# Side-chain changes in a minibinder against Cmr5

The site on Cmr5 poses a problem of mixed chemistry: its helices expose leucine, cysteine and phenylalanine among threonine, glutamine, serine, histidine and arginine. A binder has to cover the nonpolar surface while accommodating the polar groups beside it. The target is the CRISPR type III-B/RAMP module-associated protein Cmr5 from Teredinibacter turnerae, and the design is a 68-residue minibinder.

Target sequence: MTESTNFQTRQQQFSQRAYQQVADRLQQEKDIQEYKSFAKRFPTLIHTCGLAQSLSFAQAKGKDAYLVDLAAVANMTSEGSNAIDSQARTAGLPEYMRLTRLLLSAANWLKRFSEALIPDQAEDEGASDASVP

Starting binder sequence: SKEEMELMATIAELAPLVGDVMKEAIPADKVKKRAREMMKSKDPKIAEAGGMALEVTEALEKRNKANQ

Here is the predicted structure of the unmutated complex.
């Protein structure tokens, strides 16, 4: 019989998925600082501009890797990043509000782990004895 | 907190307007004007939000024209 150890809250699941997505991105090493910068901004973009508009903006700016990770955290990977944008544009109001809360939560976890796992790269000045952080 | 609620209300003021630009219901110029006013705010969070709204609105305006 299954015991209590297999129960996880939505936030625990989002946290674990976000950690995995950011860790995987760090291994790729291309443009990781741009990924971090966008992940830090995206929750505020949703608050300021609305979910559908923020998703459209991310597509226009070529942030497909981020959108894939956002979908993965929210467990919405069945049609990739385009599915999230399509749902946001076509949902009725109650579903749109629920989707906004869901994706905002996912975005906050991606922001937190982007901050925790991806070090800031000050322009590498090559200072010989400067301790980093 | 009352201050956090007022900040979020100010930041969220733009979201319906940006949505209306996305739907082509209003011209982008009015939203861009308001966003630039917010960028002059002494509150750095409001100024940052204004800058973000300006960036998004310009991208939507460009996308809308490309679809014409």
């Amino acid at each position: 019989m299954t015991e209590s150890t297999n129960f996880q809250t939505r936030q625990q699941q989002f946290s674990q998925r976000a950690y995995q997505q950011v860790a995987d991105r760090l291994q790729q090493e291309k443009d990781i600082q741009e990924y971090k910068s966008f992940a830090k901004r995206f929750p505020t973009l949703i608050h300021t501009c609305g979910l559908a508009q923020s998703l459209s903006f991310a597509q226009a700016k070529g942030k497909d890797a981020y959108l894939v990770d956002l979908a993965a955290v929210a467990n919405m990977t069945s049609e990739g990043s385009n599915a999230i944008d399509s749902q946001a544009r076509t949902a009725g109001l109650p579903e749109y509000m629920r989707l906004t809360r869901l994706l905002l939560s996912a975005a906050n976890w991606l922001k937190r782990f982007s901050e925790a796992l991806i070090p800031d790269q000050a322009e590498d000045e090559g200072a010989s004895d400067a301790s980093v952080p | 907190s009352k201050e956090e609620m007022e900040l979020m209300a100010t930041i969220a003021e733009l979201a319906p307007l940006v949505g209306d630009v996305m739907k082509e219901a209003i011209p982008a110029d009015k939203v861009k004007k308001r966003a630039r006013e917010m960028m002059k705010s002494k509150d750095p969070k409001i100024a940052e939000a204004g800058g973000m709204a300006l960036e998004v609105t310009e991208a939507l305006e460009k996308r809308n024209k490309a679809n014409q």

At the start, helix 1 of the binder lays I11, A15, V18 and M22 across target T48, C49, A52, Q53 and R89. Helix 3 brings M52, E55, V56, A59, L60 and R63 against a target surface running from R41 to F57.

All structures and binding effects here are computational predictions, with no experimental measurement behind them. Each step alters the best design so far, and its changes are carried forward only if they improve on that design.

## 1. I11Q

In the I11Q variant, predicted recognition of the target is poorer than in the starting design. Binder I11, on helix 1, rests against target T48, whereas the glutamine variant cannot be placed reliably. In this setting, a polar amide may not repay the loss of nonpolar packing.

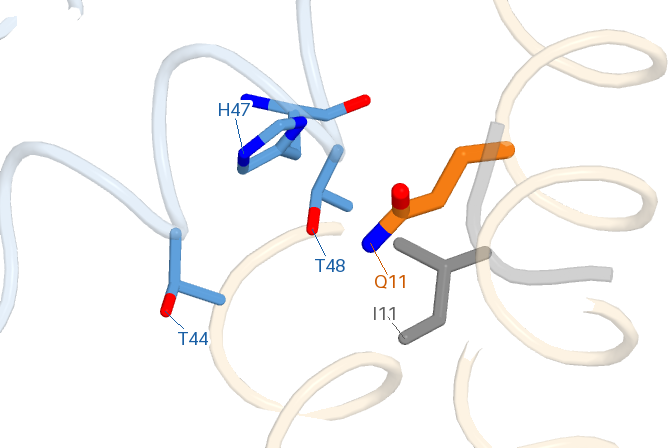
I11Q overlaid on the earlier pose, with the old side chain gray, the new one orange and target T44, H47 and T48 blue. Only one of the repeated predictions is pictured each time, with dashes for its possible hydrogen bonds; the description keeps to bonds found in a majority of the models.

## 2. M8E

In comparison to the best design so far, the binder carrying M8E shows essentially no change in predicted affinity. Neither side chain holds a steady target contact from this helix 1 position, which probably explains the tolerance for charge. Elsewhere, binder M22 loses contact with target R89 at no evident cost.

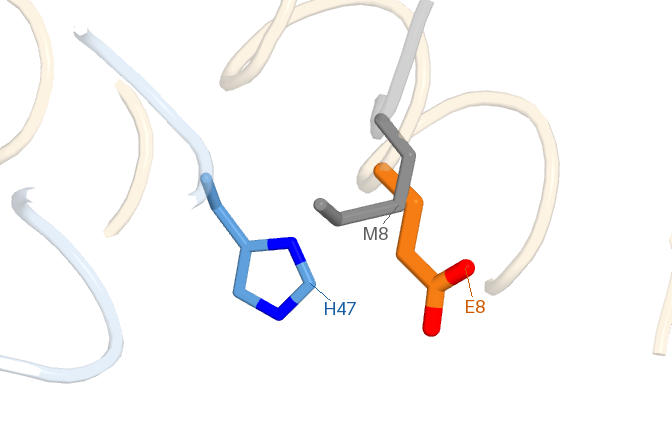
M8E shown with target H47.

## 3. L14D and V56L

According to the structural model, L14D with V56L decreases binding. Binder L14 on helix 1 grazes target T48, and binder V56 on helix 3 sits against target C49 and F57. The variant has no dependable pose. Aspartate might be costly to shield from water, or leucine might crowd the interface, but the effects cannot be separated.

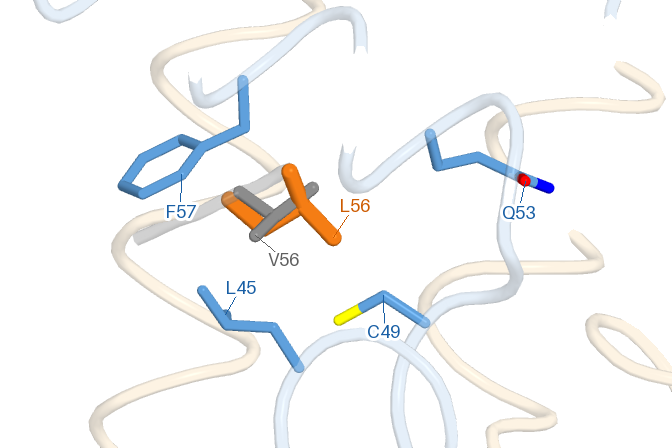
V56L overlaid on the earlier pose, with target L45, C49, Q53 and F57.

## 4. I11L

In the I11L variant, predicted recognition is about equal to that of the best design so far. Isoleucine packs against target T48, while leucine only brushes H47 and T48. A nonpolar side chain of the same size seems sufficient despite the lighter contact. With nothing gained, I11 stays.

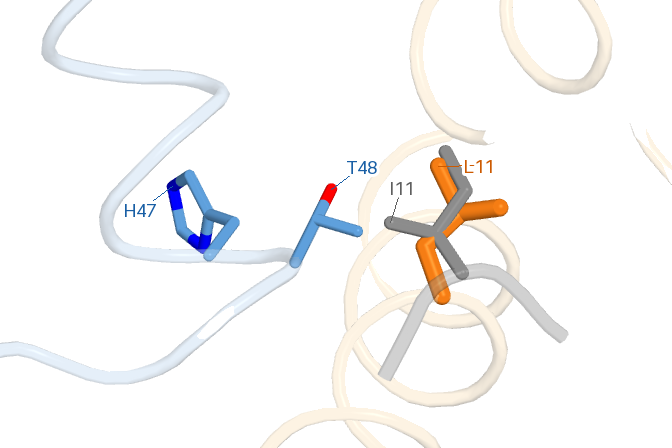
I11L beside target H47 and T48.

## 5. V18F

Compared with the best design so far, the binder carrying V18F shows a predicted loss of affinity. Binder V18, on helix 1, lies against target Q53, and no convincing complex emerges with phenylalanine. The rigid ring may need more room than this spot offers.

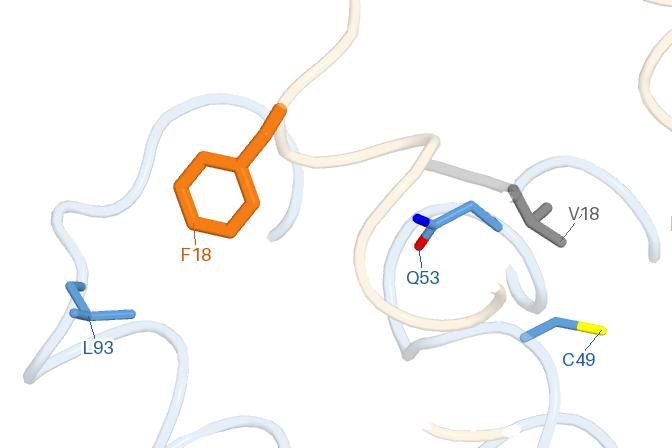
V18F superposed on the earlier pose, with target C49, Q53 and L93.

## 6. A49Y

The model indicates that A49Y decreases binding. Binder A49, on helix 3, makes only glancing contact with target T48, and the variant's placement is uncertain. An alanine already within reach of the target may leave too little space for tyrosine.

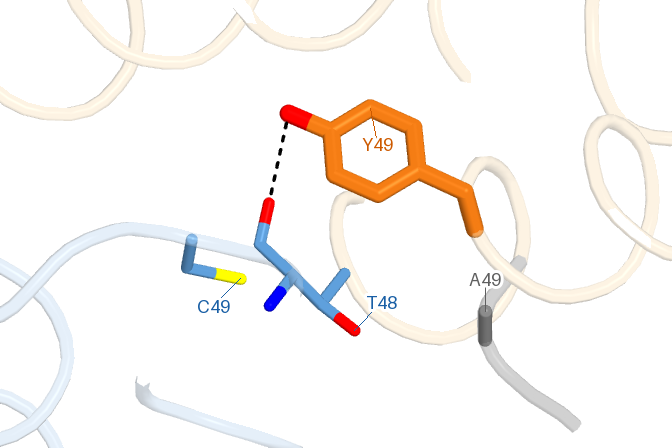
A49Y with target T48 and C49.

## 7. V18H and R63S

In the variant with V18H and R63S, computed recognition is poorer than in the best design so far. Binder V18 originally meets target Q53, while binder R63 on helix 3 hydrogen-bonds to target S56 near the like-charged target R89. Histidine adds bulk and polarity, and serine gives up reach and charge. No reliable pose results, and either change could be responsible.

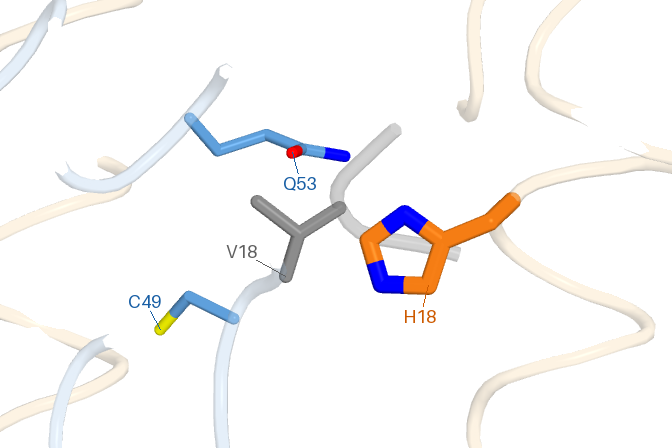
V18H overlaid on the earlier pose, with target C49 and Q53.

## 8. L14F and R63S

Relative to the best design so far, the binder carrying L14F and R63S loses predicted affinity. A ring replaces the leucine that skims target T48, and the arginine that bonds to target S56 is removed. The new contacts cannot be established. R63S is common to this step and the last, but neither isolates it.

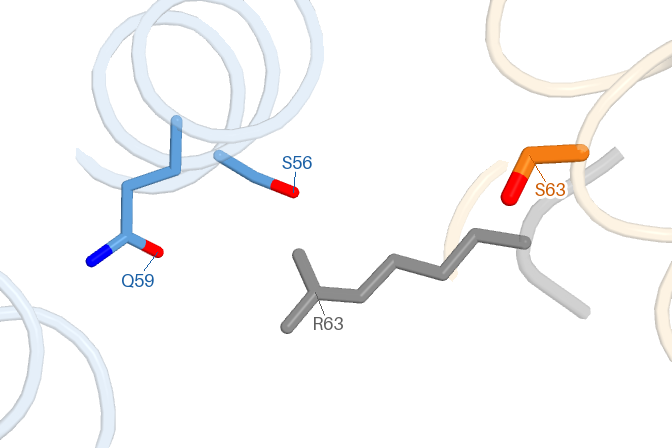
R63S with target S56 and Q59.

## 9. G19I

According to the model, G19I decreases binding. Binder G19, on helix 1, lies just within reach of target Q53, and the isoleucine variant finds no well-defined position. The absence of a side chain may be what lets the helix approach closely.

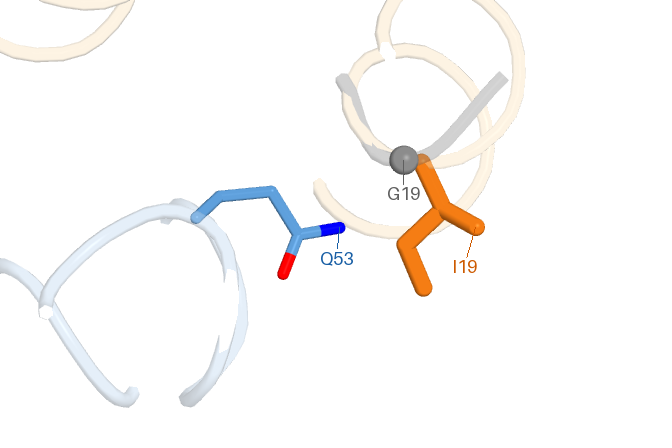
G19I superposed on the earlier pose, with target Q53.

## 10. A15R

In the A15R variant, predicted recognition is greatly improved over the best design so far. Binder A15, on helix 1, touches target C49 and shares a backbone-to-backbone hydrogen bond with target T48. Arginine instead hydrogen-bonds to the backbone of target H47 and lies along T48, C49 and G50, where a target helix gives way to a loop.

Helix ends of this kind often expose backbone carbonyls. Arginine plausibly suits the spot by offering hydrogen-bond donors on a long stem that can also pack. A15R is carried forward.

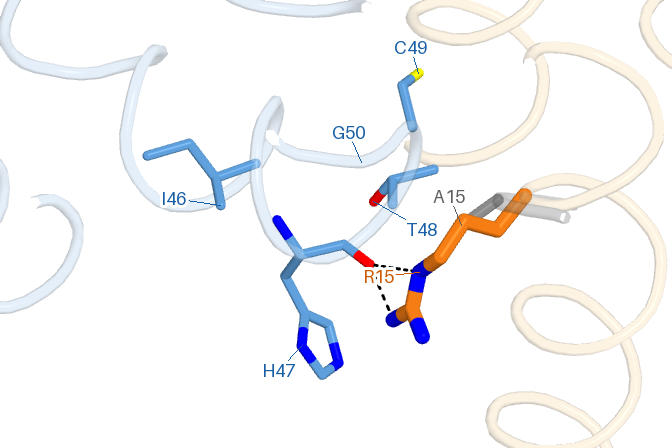
A15R with target I46, H47, T48, C49 and G50.

## 11. M22A and A59Y

In comparison to the best design so far, which now contains R15, the binder carrying M22A and A59Y shows about the same predicted affinity. On helix 1, M22 covers target A52, Q53 and R89, but alanine keeps only Q53. On helix 3, A59 touches just target F57, whereas tyrosine spreads over S56, F57 and A60 and hydrogen-bonds to S56.

Elsewhere, binder V18 gains target C49, binder V56 loses target Q53, and binder R63 no longer sits near target R89. Gains and losses appear to cancel, and the pair is not kept.

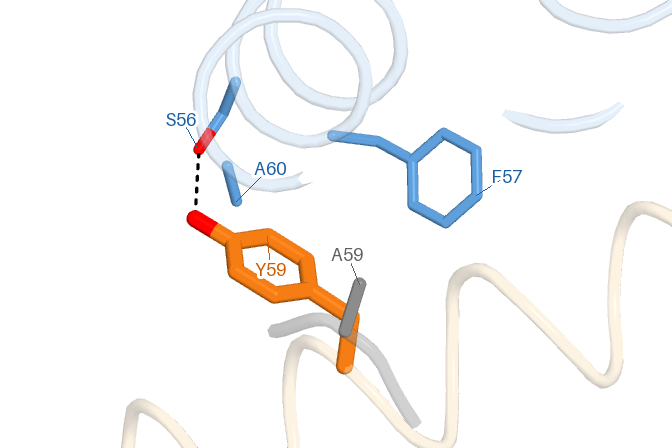
A59Y with target S56, F57 and A60.

## 12. M22A

According to the structural model, M22A alone sharply decreases binding. Alanine again retains target Q53 but gives up A52 and R89, suggesting that methionine's long, flexible chain supplies important packing. This variant differs from that of step 11 only at binder position 59, so the tyrosine evidently compensates there for a large loss.

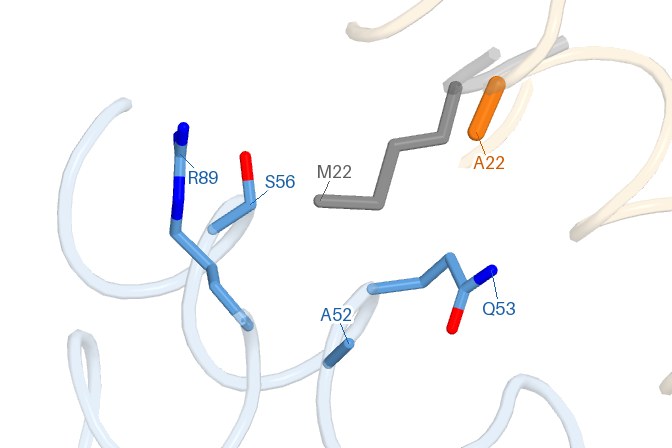
M22A with target A52, Q53, S56 and R89.

## 13. I11Q

In the I11Q variant, now built with R15 present, predicted recognition is far poorer than in the best design so far. The isoleucine resting on target T48 is gone, and once more no trustworthy pose is found. R15 alone is not enough to make the polar replacement tolerable.

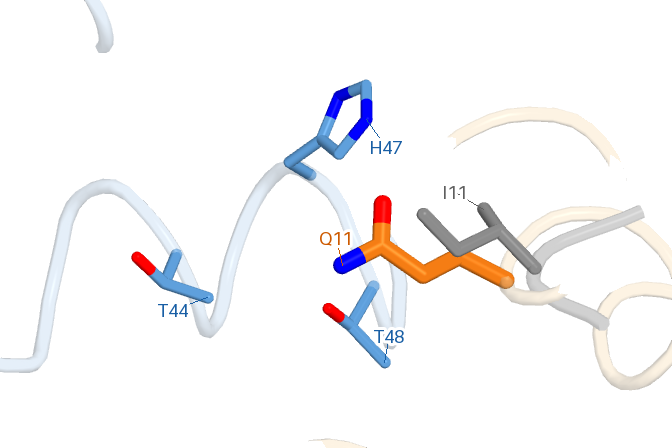
I11Q overlaid on the earlier pose, with target T44, H47 and T48.

## 14. M52V and R63L

Compared with the best design so far, the binder carrying M52V and R63L shows a large loss of predicted affinity. On helix 3, M52 spans target R41, T44 and L45, while the shorter valine meets L45 and T48. Leucine at binder position 63 trades the hydrogen bond to target S56 for packing against target A60, and binder V56 loses target Q53.

Any relief from repulsion by target R89 seems outweighed, although the loss cannot be assigned to one change.

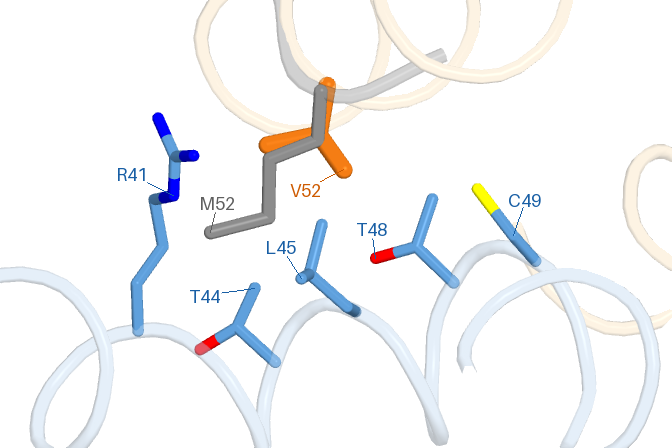
M52V with target R41, T44, L45, T48 and C49.

## 15. V18L and E55Y

In the model, V18L with E55Y greatly decreases binding. Leucine adds target C49 to valine's contact with Q53. On helix 3, tyrosine stays against target F57 but cannot make glutamate's salt bridge to target R41.

Other contacts shift too. Binder R15 gains a backbone hydrogen bond with target Q53 and stops packing against T48, binder M52 gains target T48 and C49, and binder V56 loses target Q53. The missing charge pair is a plausible cause, but the larger leucine may contribute.

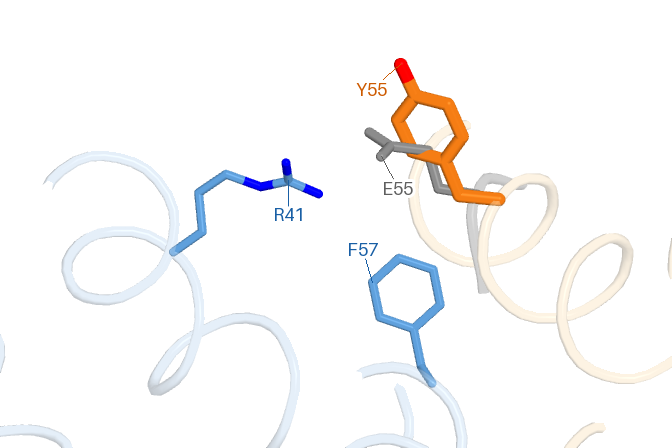
E55Y with target R41 and F57.

## 16. E55D

In the E55D variant, computed recognition roughly equals that of the best design so far. Aspartate preserves both the salt bridge to target R41 and the contact with target F57. This suggests that negative charge matters more here than exact length. E55 stays.

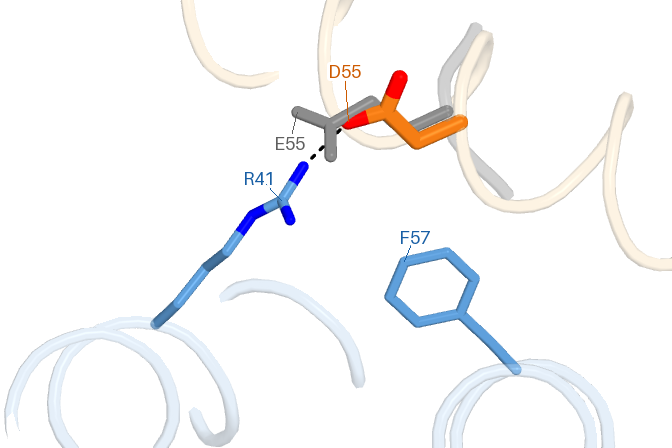
E55D with target R41 and F57.

## 17. I11Q and A59Y

In comparison to the best design so far, the binder carrying I11Q and A59Y shows a gain in predicted affinity. Where isoleucine simply rests on target T48, glutamine contacts H47 and T48 and hydrogen-bonds to T48. Tyrosine extends alanine's contact with target F57 to S56 and A60, and hydrogen-bonds to both the side chain and backbone of S56.

Binder L14 now settles against target T48, and binder V18 against target C49. Binder R15 exchanges its packing on target T48 and C49 for a backbone-to-backbone bond with T48, while binder V56 loses target Q53.

Only A59Y distinguishes this variant from that of step 13, so tyrosine may steady the complex enough for glutamine to find a partner. Whether glutamine itself adds anything is unresolved. Both changes are carried forward.

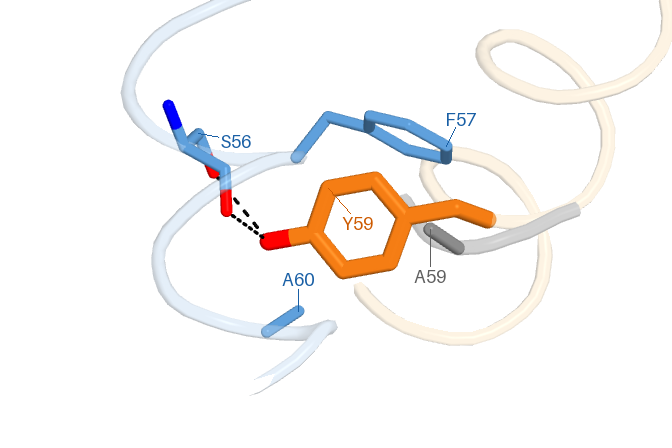
A59Y beside target S56, F57 and A60.

## 18. M22G and K30P

According to the model, adding M22G and K30P to the new best design so far greatly decreases binding. Binder M22 lies against target A52 and Q53, while K30 on helix 2 has no lasting target contact. The variant cannot be positioned with confidence. Glycine removes the packing side chain, and both glycine and proline tend to destabilize helices, so the interface, the fold or both may suffer.

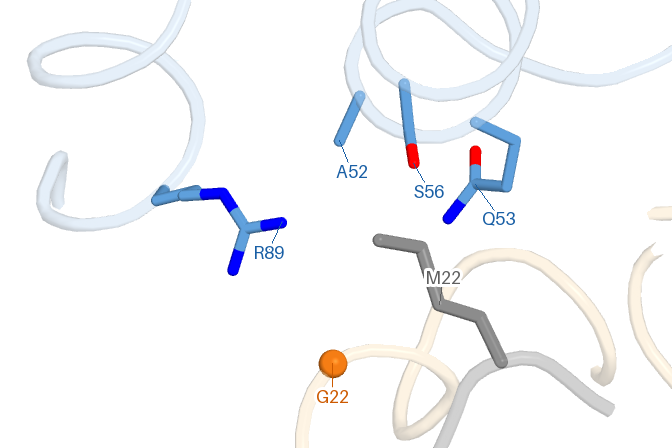
M22G overlaid on the earlier pose, with target A52, Q53, S56 and R89.

## 19. A49R and L60E

In the variant with A49R and L60E, predicted recognition is far poorer than in the best design so far. On helix 3, A49 just reaches target T48 and L60 leans on target Q53. Both nonpolar residues become charged, and no reliable arrangement emerges. Crowding or charge burial is possible, but the contacts do not settle the cause.

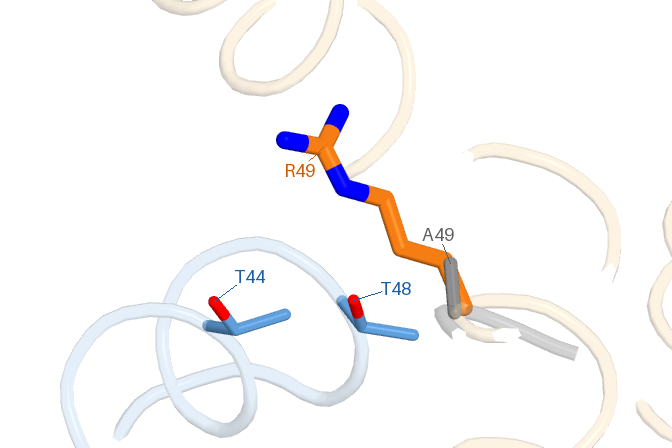
A49R with target T44 and T48.

## The resulting design and what the target wants

The best design overall comes from step 17. It carries I11Q, A15R and A59Y, has a confidently modelled interface, and is predicted to bind far better than the start.

Final binder sequence: SKEEMELMATQAELRPLVGDVMKEAIPADKVKKRAREMMKSKDPKIAEAGGMALEVTEYLEKRNKANQ

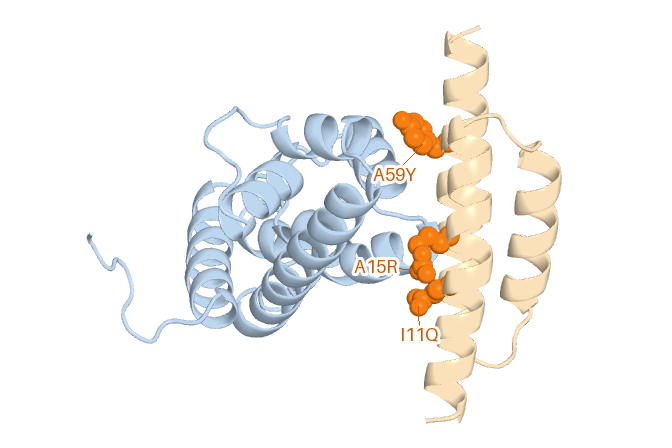
The whole final complex, with the target pale blue, the binder pale orange and the side chains that differ from the start as orange spheres.

On binder helix 1, the predictions favor arginine at 15, reaching the backbone of target H47, and a long nonpolar side chain such as methionine at 22, covering target A52 and Q53. Position 11 accepts isoleucine or leucine beside target T48, while glutamine fares well only alongside Y59. Compact valine remains the best-supported choice at 18.

On helix 3, they favor tyrosine at 59, which combines packing against target F57 with hydrogen bonds to target S56, and either acidic residue at 55, opposite target R41. Nonpolar M52, V56 and L60 complete the binder's face and are worth retaining, though the evidence for them comes only from paired changes.

The predictions argue against bulky residues at binder positions 18, 19 and 49, and against shortening M22 without compensation. More tentatively, they disfavor replacing L14 or R63, placing charge at 49 or 60, and introducing helix-breaking residues. The favored binder keeps its close nonpolar packing and adds long side chains where they can both lie against the target and hydrogen-bond to it.